Reshaping a minibinder against a bacterial ABM domain-containing protein

Target sequence: MEKVIVRYKLKPGKAAENEQLIKAVYQQLHREGMEGLSYATYKLDDGLTFMHIANYSGEGKAPLPDIEAFKAFQAGMQDRCDELPVVYHVTEIGSYNLRYDYSGSSVESDNN

Starting binder, 68 residues: SMRAFAERLIARYERGKDAFLNDPLVTDDDKAIVLEYGAKTLAYVRDGSKDVTEQEMNLLEYLMVQYE

The predicted pose of the binder on its target:
Amino acid sequence: MEKVIVRYKLKPGKAAENEQLIKAVYQQLHREGMEGLSYATYKLDDGLTFMHIANYSGEGKAPLPDIEAFKAFQAGMQDRCDELPVVYHVTEIGSYNLRYDYSGSSVESDNN
Amino acid sequence: SMRAFAERLIARYERGKDAFLNDPLVTDDDKAIVLEYGAKTLAYVRDGSKDVTEQEMNLLEYLMVQYE
């Protein structure tokens, strides 16, 4: 799968629900691991717009659909959004030091 | 353009449709959405039908992107 960026905007009042669903996705990913997946989620400063950046280097179907928490997050997306998801298929031109953790530097993703 | 987007989307849809529809973790609601919006997008590309919207094509692409 090529790298993609997904952008959507939630209805007012839906951010807390969306963040809890996203938190569950990352909890499951950190617990179980997923080789070949790079995945990050950002909330814009309006508090309602979200961007997900995903890349999968393996063959065939990407593995996120196999994550139960991801399916729970995806369910009801249409109903939560004022602006439905848009997919941007992107080419990475460069990157530098993108592995910041959630608490500064206390969490590192091992290559194992 | 909308037509160029729809043509790329249909090519991706055709490649991933069977994997998506046969995935036991995909909900019946999502299968129905993909089948409806896929058919509407195909009608736009083939026959010029204007029943599909850009937002519907965006959702189709979103649901299918993991299956391409």

The site on this ABM domain-containing protein combined strand residues (V4, V6, V86, V87, H89), a helical stretch running from L64 to Q78, and loop residues such as K61, A62, L84 and P85. The binder met it mainly with its third helix and the tail that followed.

Every structure and binding outcome here was computed, and none came from an experiment. In each trial a script made one or more swaps in the best design so far, the incumbent. Swaps always refer to binder residues.

Trial 1 paired V26->G with Y62->R. The binder's V26 had grazed target K71, while its Y62 lay against target V6, Q74, M77, P85 and V87. The pair underperformed the incumbent in the prediction, and no reliable pose emerged. A charged arginine probably suited that largely greasy patch poorly, though glycine could also have loosened the loop.

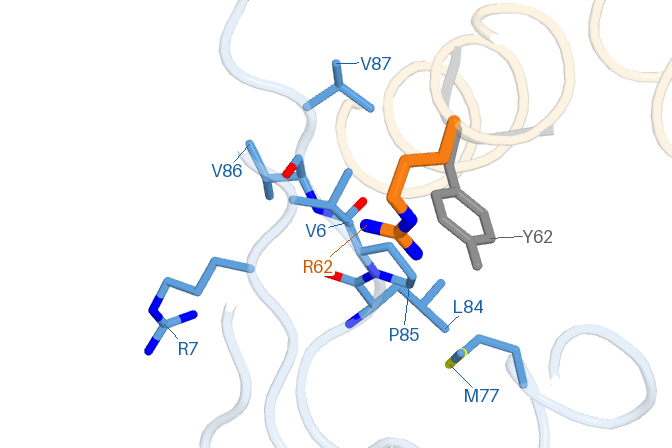
Y62->R near target V6, M77, P85 and V87, with the old side chain gray, the new one orange and target residues blue. The close-ups each come from a single predicted structure, whose polar contacts are dashed; the text goes by what most predictions agree on, which may be fewer bonds.

Trial 2 tried Y62->Q and Q66->W. Besides the tyrosine's patch, this involved binder Q66, which touched target A62, L64 and P65 and shared a backbone hydrogen bond with A62. The modelling suggested a less potent binder, again without a convincing placement. Glutamine lacks tyrosine's broad ring, a plausible cause, but the tryptophan's part could not be separated.

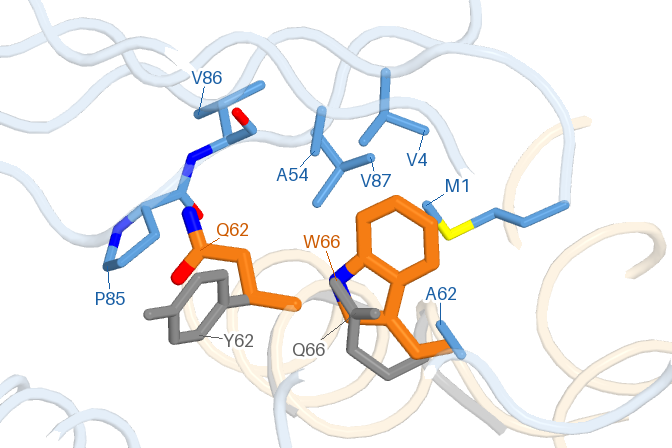
Y62->Q and Q66->W near target V4, A54, A62, P85 and V87.

Trial 3 made Q55->E and L59->Y in the third helix, where Q55 had brushed target L84 and L59 rested on target Q78. The change seemed to help predicted binding, and both swaps were kept. E55 settled against target L84, while Y59 reached target Q78, L84 and P85 and hydrogen-bonded to the Q78 backbone. Tyrosine offers both a packing face and a polar tip, which may have suited this mixed surface, though E55 could share the credit.

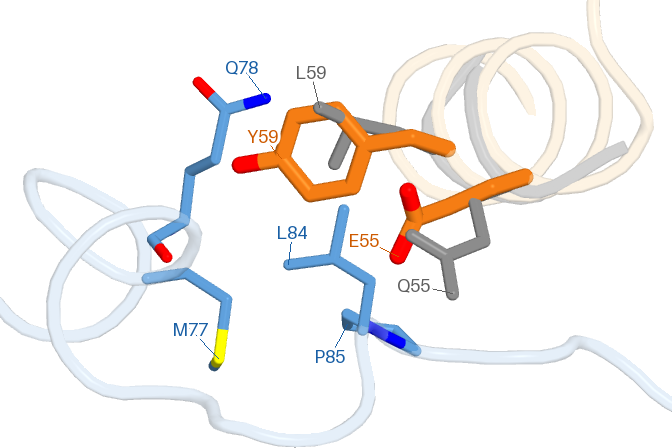
L59->Y and Q55->E with target M77, Q78, L84 and P85.

Trial 4 combined L25->V, Y62->Q and L63->M. Binder L25 had leaned on target D66, E68 and K71, Y62 covered its usual patch, and L63 touched target Q74. The change was predicted to hurt binding badly, and the complex could not be modelled with confidence. Losing the ring at 62 was the recurring suspect, although it was again in company.

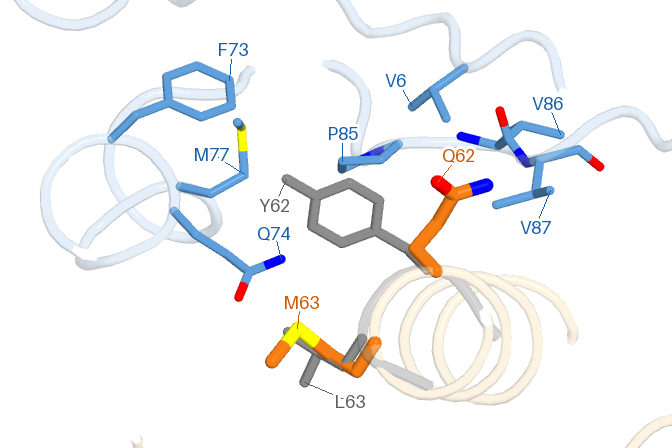
Y62->Q and L63->M near target V6, Q74, M77 and V87.

Trial 5 brought Y59->F, E61->I and E68->H. Binder Y59 had its hydrogen bond to the target Q78 backbone, E61 lay on target V87 and bonded to H89, and E68 skimmed target M1. As a result of the swaps, much predicted affinity was lost, along with any dependable pose. Neither phenylalanine nor isoleucine has a hydrogen-bonding side chain, so the polar anchors at 59 and 61 may have mattered.

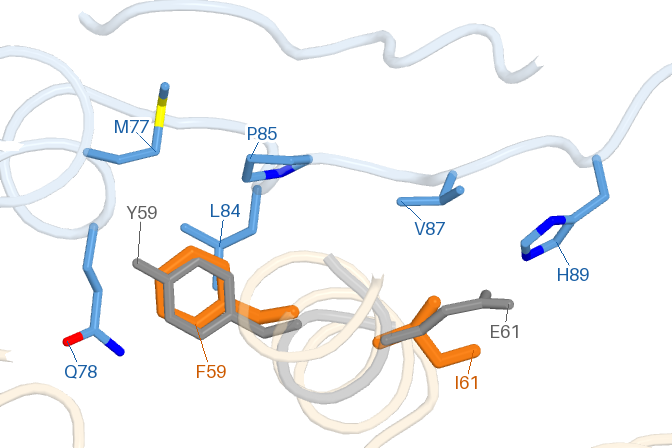
Y59->F and E61->I with target Q78, P85, V87 and H89.

Trial 6 introduced A19->E and Q66->F. Binder A19 had no lasting contact, and Q66 still sat by target A62, L64 and P65. This set far outperformed the incumbent in the prediction and replaced it. E19 formed a salt bridge with target K61. F66 gave up the backbone hydrogen bond but extended its packing to target V4 and F70, and an unfavorable approach between binder D23 and target D66 disappeared. Filling a hydrophobic hollow and pairing charges could both have contributed.

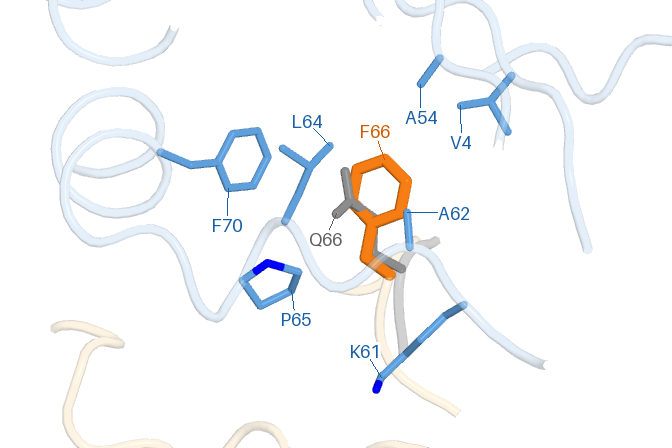
Q66->F among target V4, A62, L64, P65 and F70.

Trial 7 was E68->D alone, at the binder's C-terminus, which only grazed target G60 and K61. The swap left the binder about equally potent in the model, so the incumbent stayed. D68 still skimmed target K61, and binder L63 lost touch with target Q74. Shortening a peripheral acid apparently cost little.

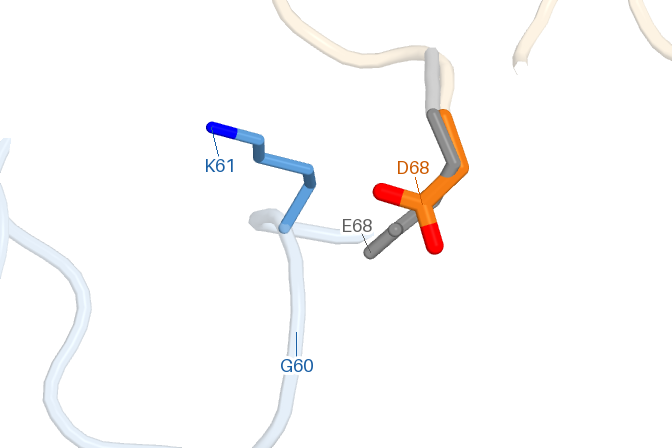
E68->D beside target G60 and K61.

Trial 8 tested R12->K in the first helix, where the arginine had hydrogen-bonded to target H89. The change seemed to do essentially nothing to predicted binding and was not kept. K12 found no stable partner, while binder F66 picked up target A54. The arginine's bond was probably dispensable, perhaps because binder E61 also engaged that histidine.

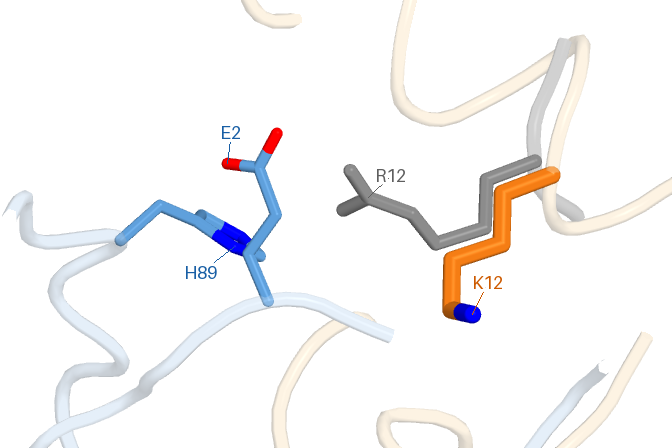
R12->K near target E2 and H89.

Trial 9 made N58->P, V65->K and F66->Y. Binder N58 had rested on target V86, V65 on target V87, and F66 in its hollow. The change hurt computed binding severely and left no trustworthy pose. Each swap had a possible liability: proline disrupts helices, lysine put charge by a valine, and tyrosine added a hydroxyl to a nonpolar space.

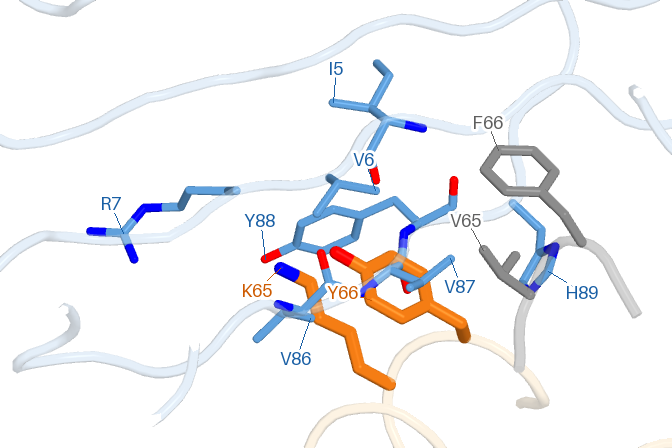
F66->Y and V65->K near target V6, V86, V87 and H89.

Trial 10 joined N58->F to Y67->E. Binder N58 had touched target V86, and Y67 lay on target P65 while hydrogen-bonding to K71. Predicted affinity fell as a result. F58 kept the V86 contact and E67 made a salt bridge with target K71, but binder F66 slipped away from target V4 and A62. The new charge pair may not have repaid that disturbed packing.

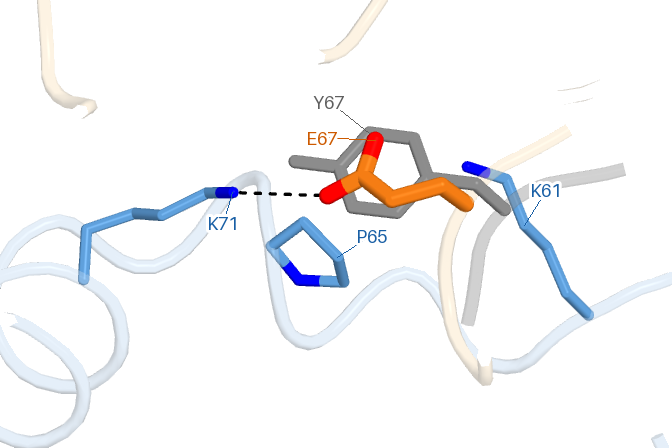
Y67->E with target K61, P65 and K71.

Trial 11 tried E19->I, F66->W and Y67->D. These binder positions had held the salt bridge to target K61, the hydrophobic hollow, and the contacts with target P65 and K71, respectively. The set ranked below the incumbent in the prediction. I19 had no partner, W66 reached target A54 but missed F70, and D67 kept P65 without bonding to K71. The lost polar links could explain this as readily as the bulkier ring.

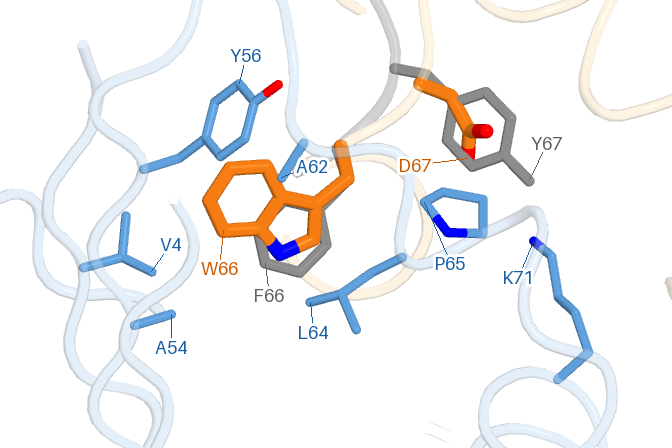
F66->W and Y67->D with target V4, A54, L64, P65 and K71.

Trial 12 paired D23->E with F66->G. Binder D23 had only brushed target P65, whereas F66 packed on target V4, A62, L64, P65 and F70. The model pointed to a much less potent binder. G66 merely grazed target K61, and E23 came close to the like-charged target D66. An emptied hollow was the likely main cost, with repulsion perhaps adding to it.

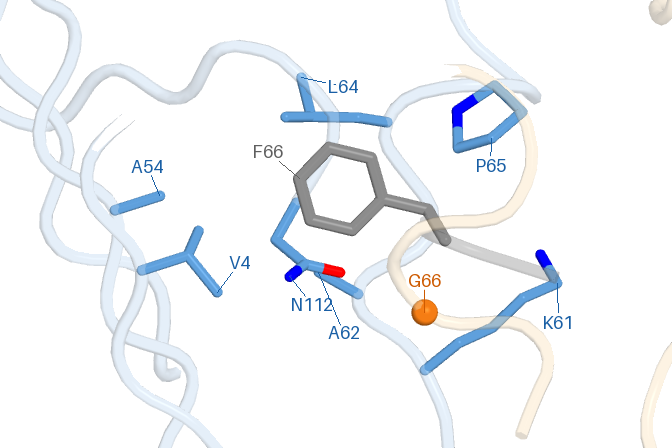
F66->G with target V4, A62, L64 and P65.

Trial 13 made L63->W and E68->D. Binder L63 had touched target Q74, and E68 sat loosely by target G60 and K61. The change seemed to hurt in the prediction. W63 still met Q74, but binder Y62 lost target Q74 and M77, and binder E61 lost target V87, despite new contacts elsewhere. Since E68->D alone had been neutral, the tryptophan probably shifted how the helix sat.

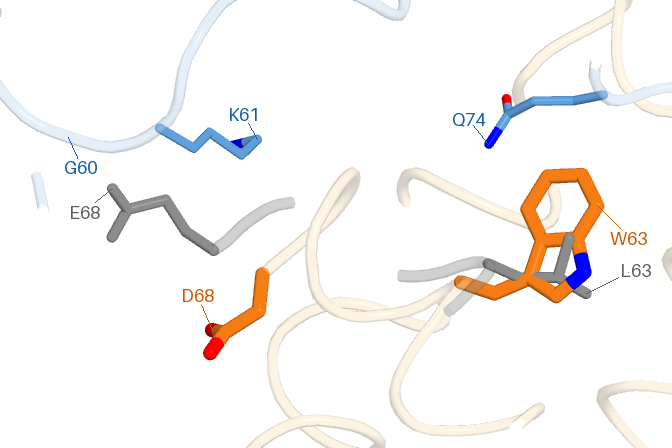
L63->W and E68->D with target G60, K61 and Q74.

Trial 14 combined E55->K, Y62->D and F66->Q. Binder E55 had lain against target L84, and the two rings covered the nonpolar patches around target V6 and V4. The change was predicted to hurt binding heavily, with no credible pose. Replacing both aromatics with polar side chains presumably removed much of the interface's hydrophobic core.

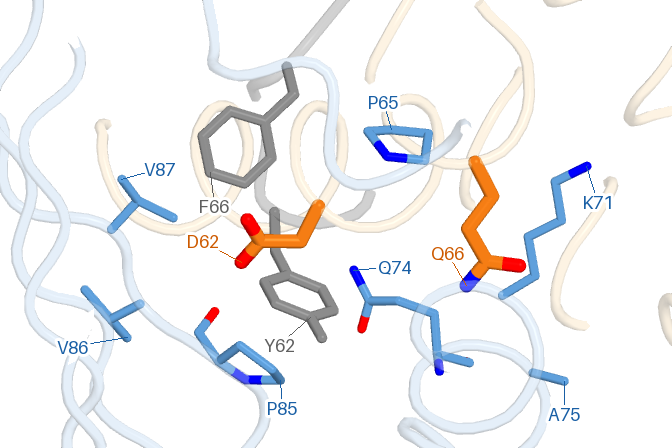
Y62->D and F66->Q with target P65, Q74, P85 and V87.

Trial 15 was the single swap V26->T, at a loop position that had just brushed target K71. Predicted affinity was gained, and this became the incumbent. T26 hydrogen-bonded to target K71, and binder F66 added target A54. Threonine is about valine's size but trades a methyl for a hydroxyl, which likely gave the lysine a partner without crowding the loop.

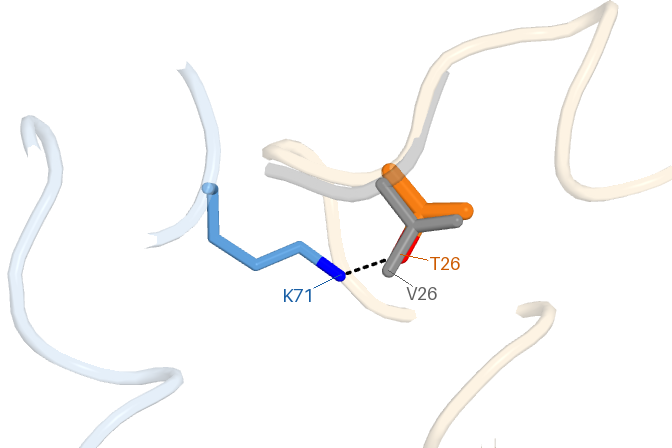
V26->T beside target K71.

Trial 16 tested L63->T, replacing the binder leucine that touched target Q74. It underperformed the incumbent in the model. T63 made no persistent contact, and although new contacts appeared elsewhere, binder Y59 lost its hydrogen bond to target Q78, E61 lost target V87, and Y62 lost target Q74. As with tryptophan, the neighbors were disturbed, suggesting that leucine helped seat the helix.

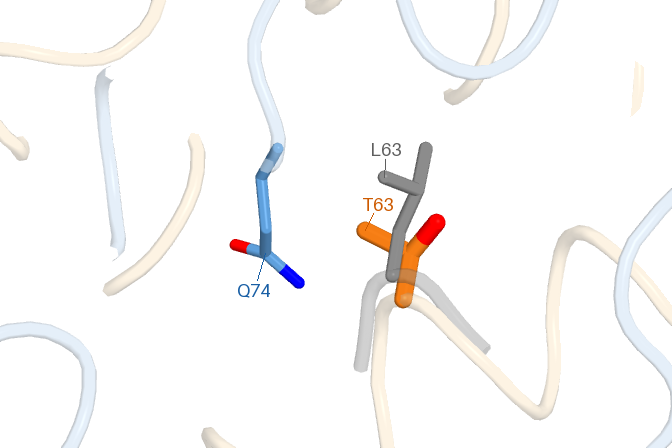
L63->T beside target Q74.

Trial 17 made D29->E in the binder's second helix, where the aspartate had no regular target contact. The predicted potency was about equal, and the incumbent remained. E29 found no partner either, as might be expected of a conservative swap outside the interface.

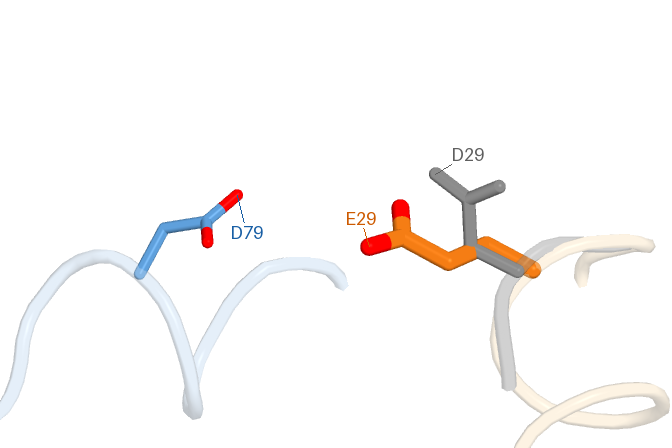
D29->E near target D79.

Trial 18 brought E61->D, L63->V and F66->L. Binder E61 had engaged target V87 and H89, L63 touched target Q74, and F66 filled its hollow. The change seemed to hurt modelled binding. D61 hardly reached its partners, V63 lost contact, and L66 kept only target P65 and F70. Binder Y59 also lost its hydrogen bond. All three replacements were smaller, so lost reach was a reasonable explanation.

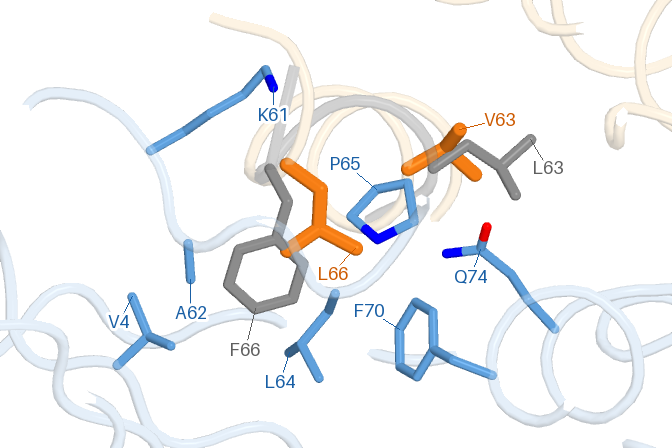
F66->L and L63->V with target V4, P65, F70 and Q74.

Trial 19 made F20->Y, T27->Y and E68->D. Binder F20 had grazed target K71, T27 had grazed target A75, and E68 now sat near the like-charged target E2. The change was predicted to help binding, and all three swaps were kept. Y27 spread across target K71, A72 and A75, Y20 still only brushed K71, and D68 had no steady contact. Binder L63 lost target Q74, so that contact itself seemed unnecessary. The ring at 27 was the most visible gain, though relief of repulsion may also have counted.

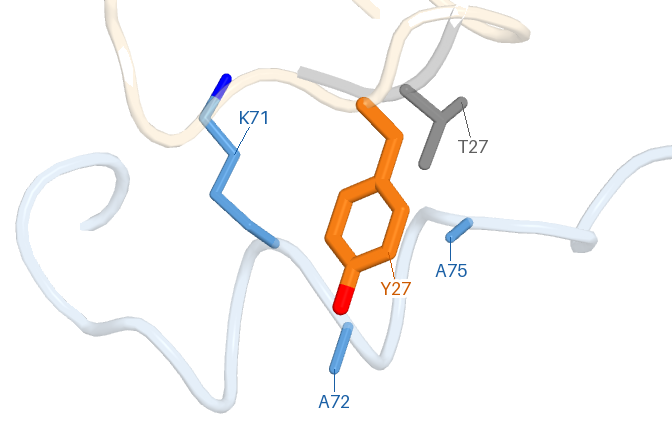
T27->Y with target K71, A72 and A75.

That design was the overall best, with a confidently modelled interface and predicted binding far better than the start's. It carried A19->E, F20->Y, V26->T, T27->Y, Q55->E, L59->Y, Q66->F and E68->D.

Final binder: SMRAFAERLIARYERGKDEYLNDPLTYDDDKAIVLEYGAKTLAYVRDGSKDVTEEEMNYLEYLMVFYD

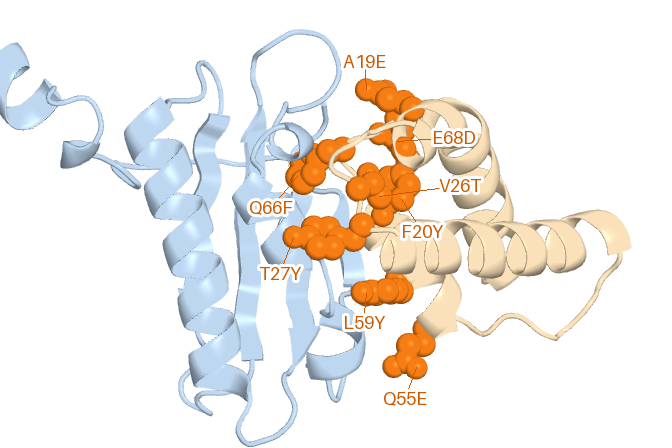
The whole final complex, with the target pale blue, the binder pale orange and side chains that differ from the start as orange spheres.

For this target, the predictions favored a core of aromatic binder residues: Y62 over target V6, M77, P85 and V87, F66 in the hollow by target V4, A54, L64 and F70, and Y59 packing by target L84 while bonding to the Q78 backbone. None of these was swapped alone, so the case rested on contacts and recurring patterns.

Around that core, they favored polar groups with suitable reach: binder E19 for target K61, E61 for target H89, and T26 and Y67 for target K71, with T26 the one gain isolated by a single swap. Binder Y27 added cover on the target helix, and leucine fared best at 63. Binder positions 12, 29 and 68 tolerated conservative changes.

The predictions argued against small or polar replacements at binder 62 and 66, stripping the hydrogen-bonding groups from 59 and 61, and probably proline in the third helix or acids crowding target D66. New contacts at the rim did not pay when the central side chains lost their seating.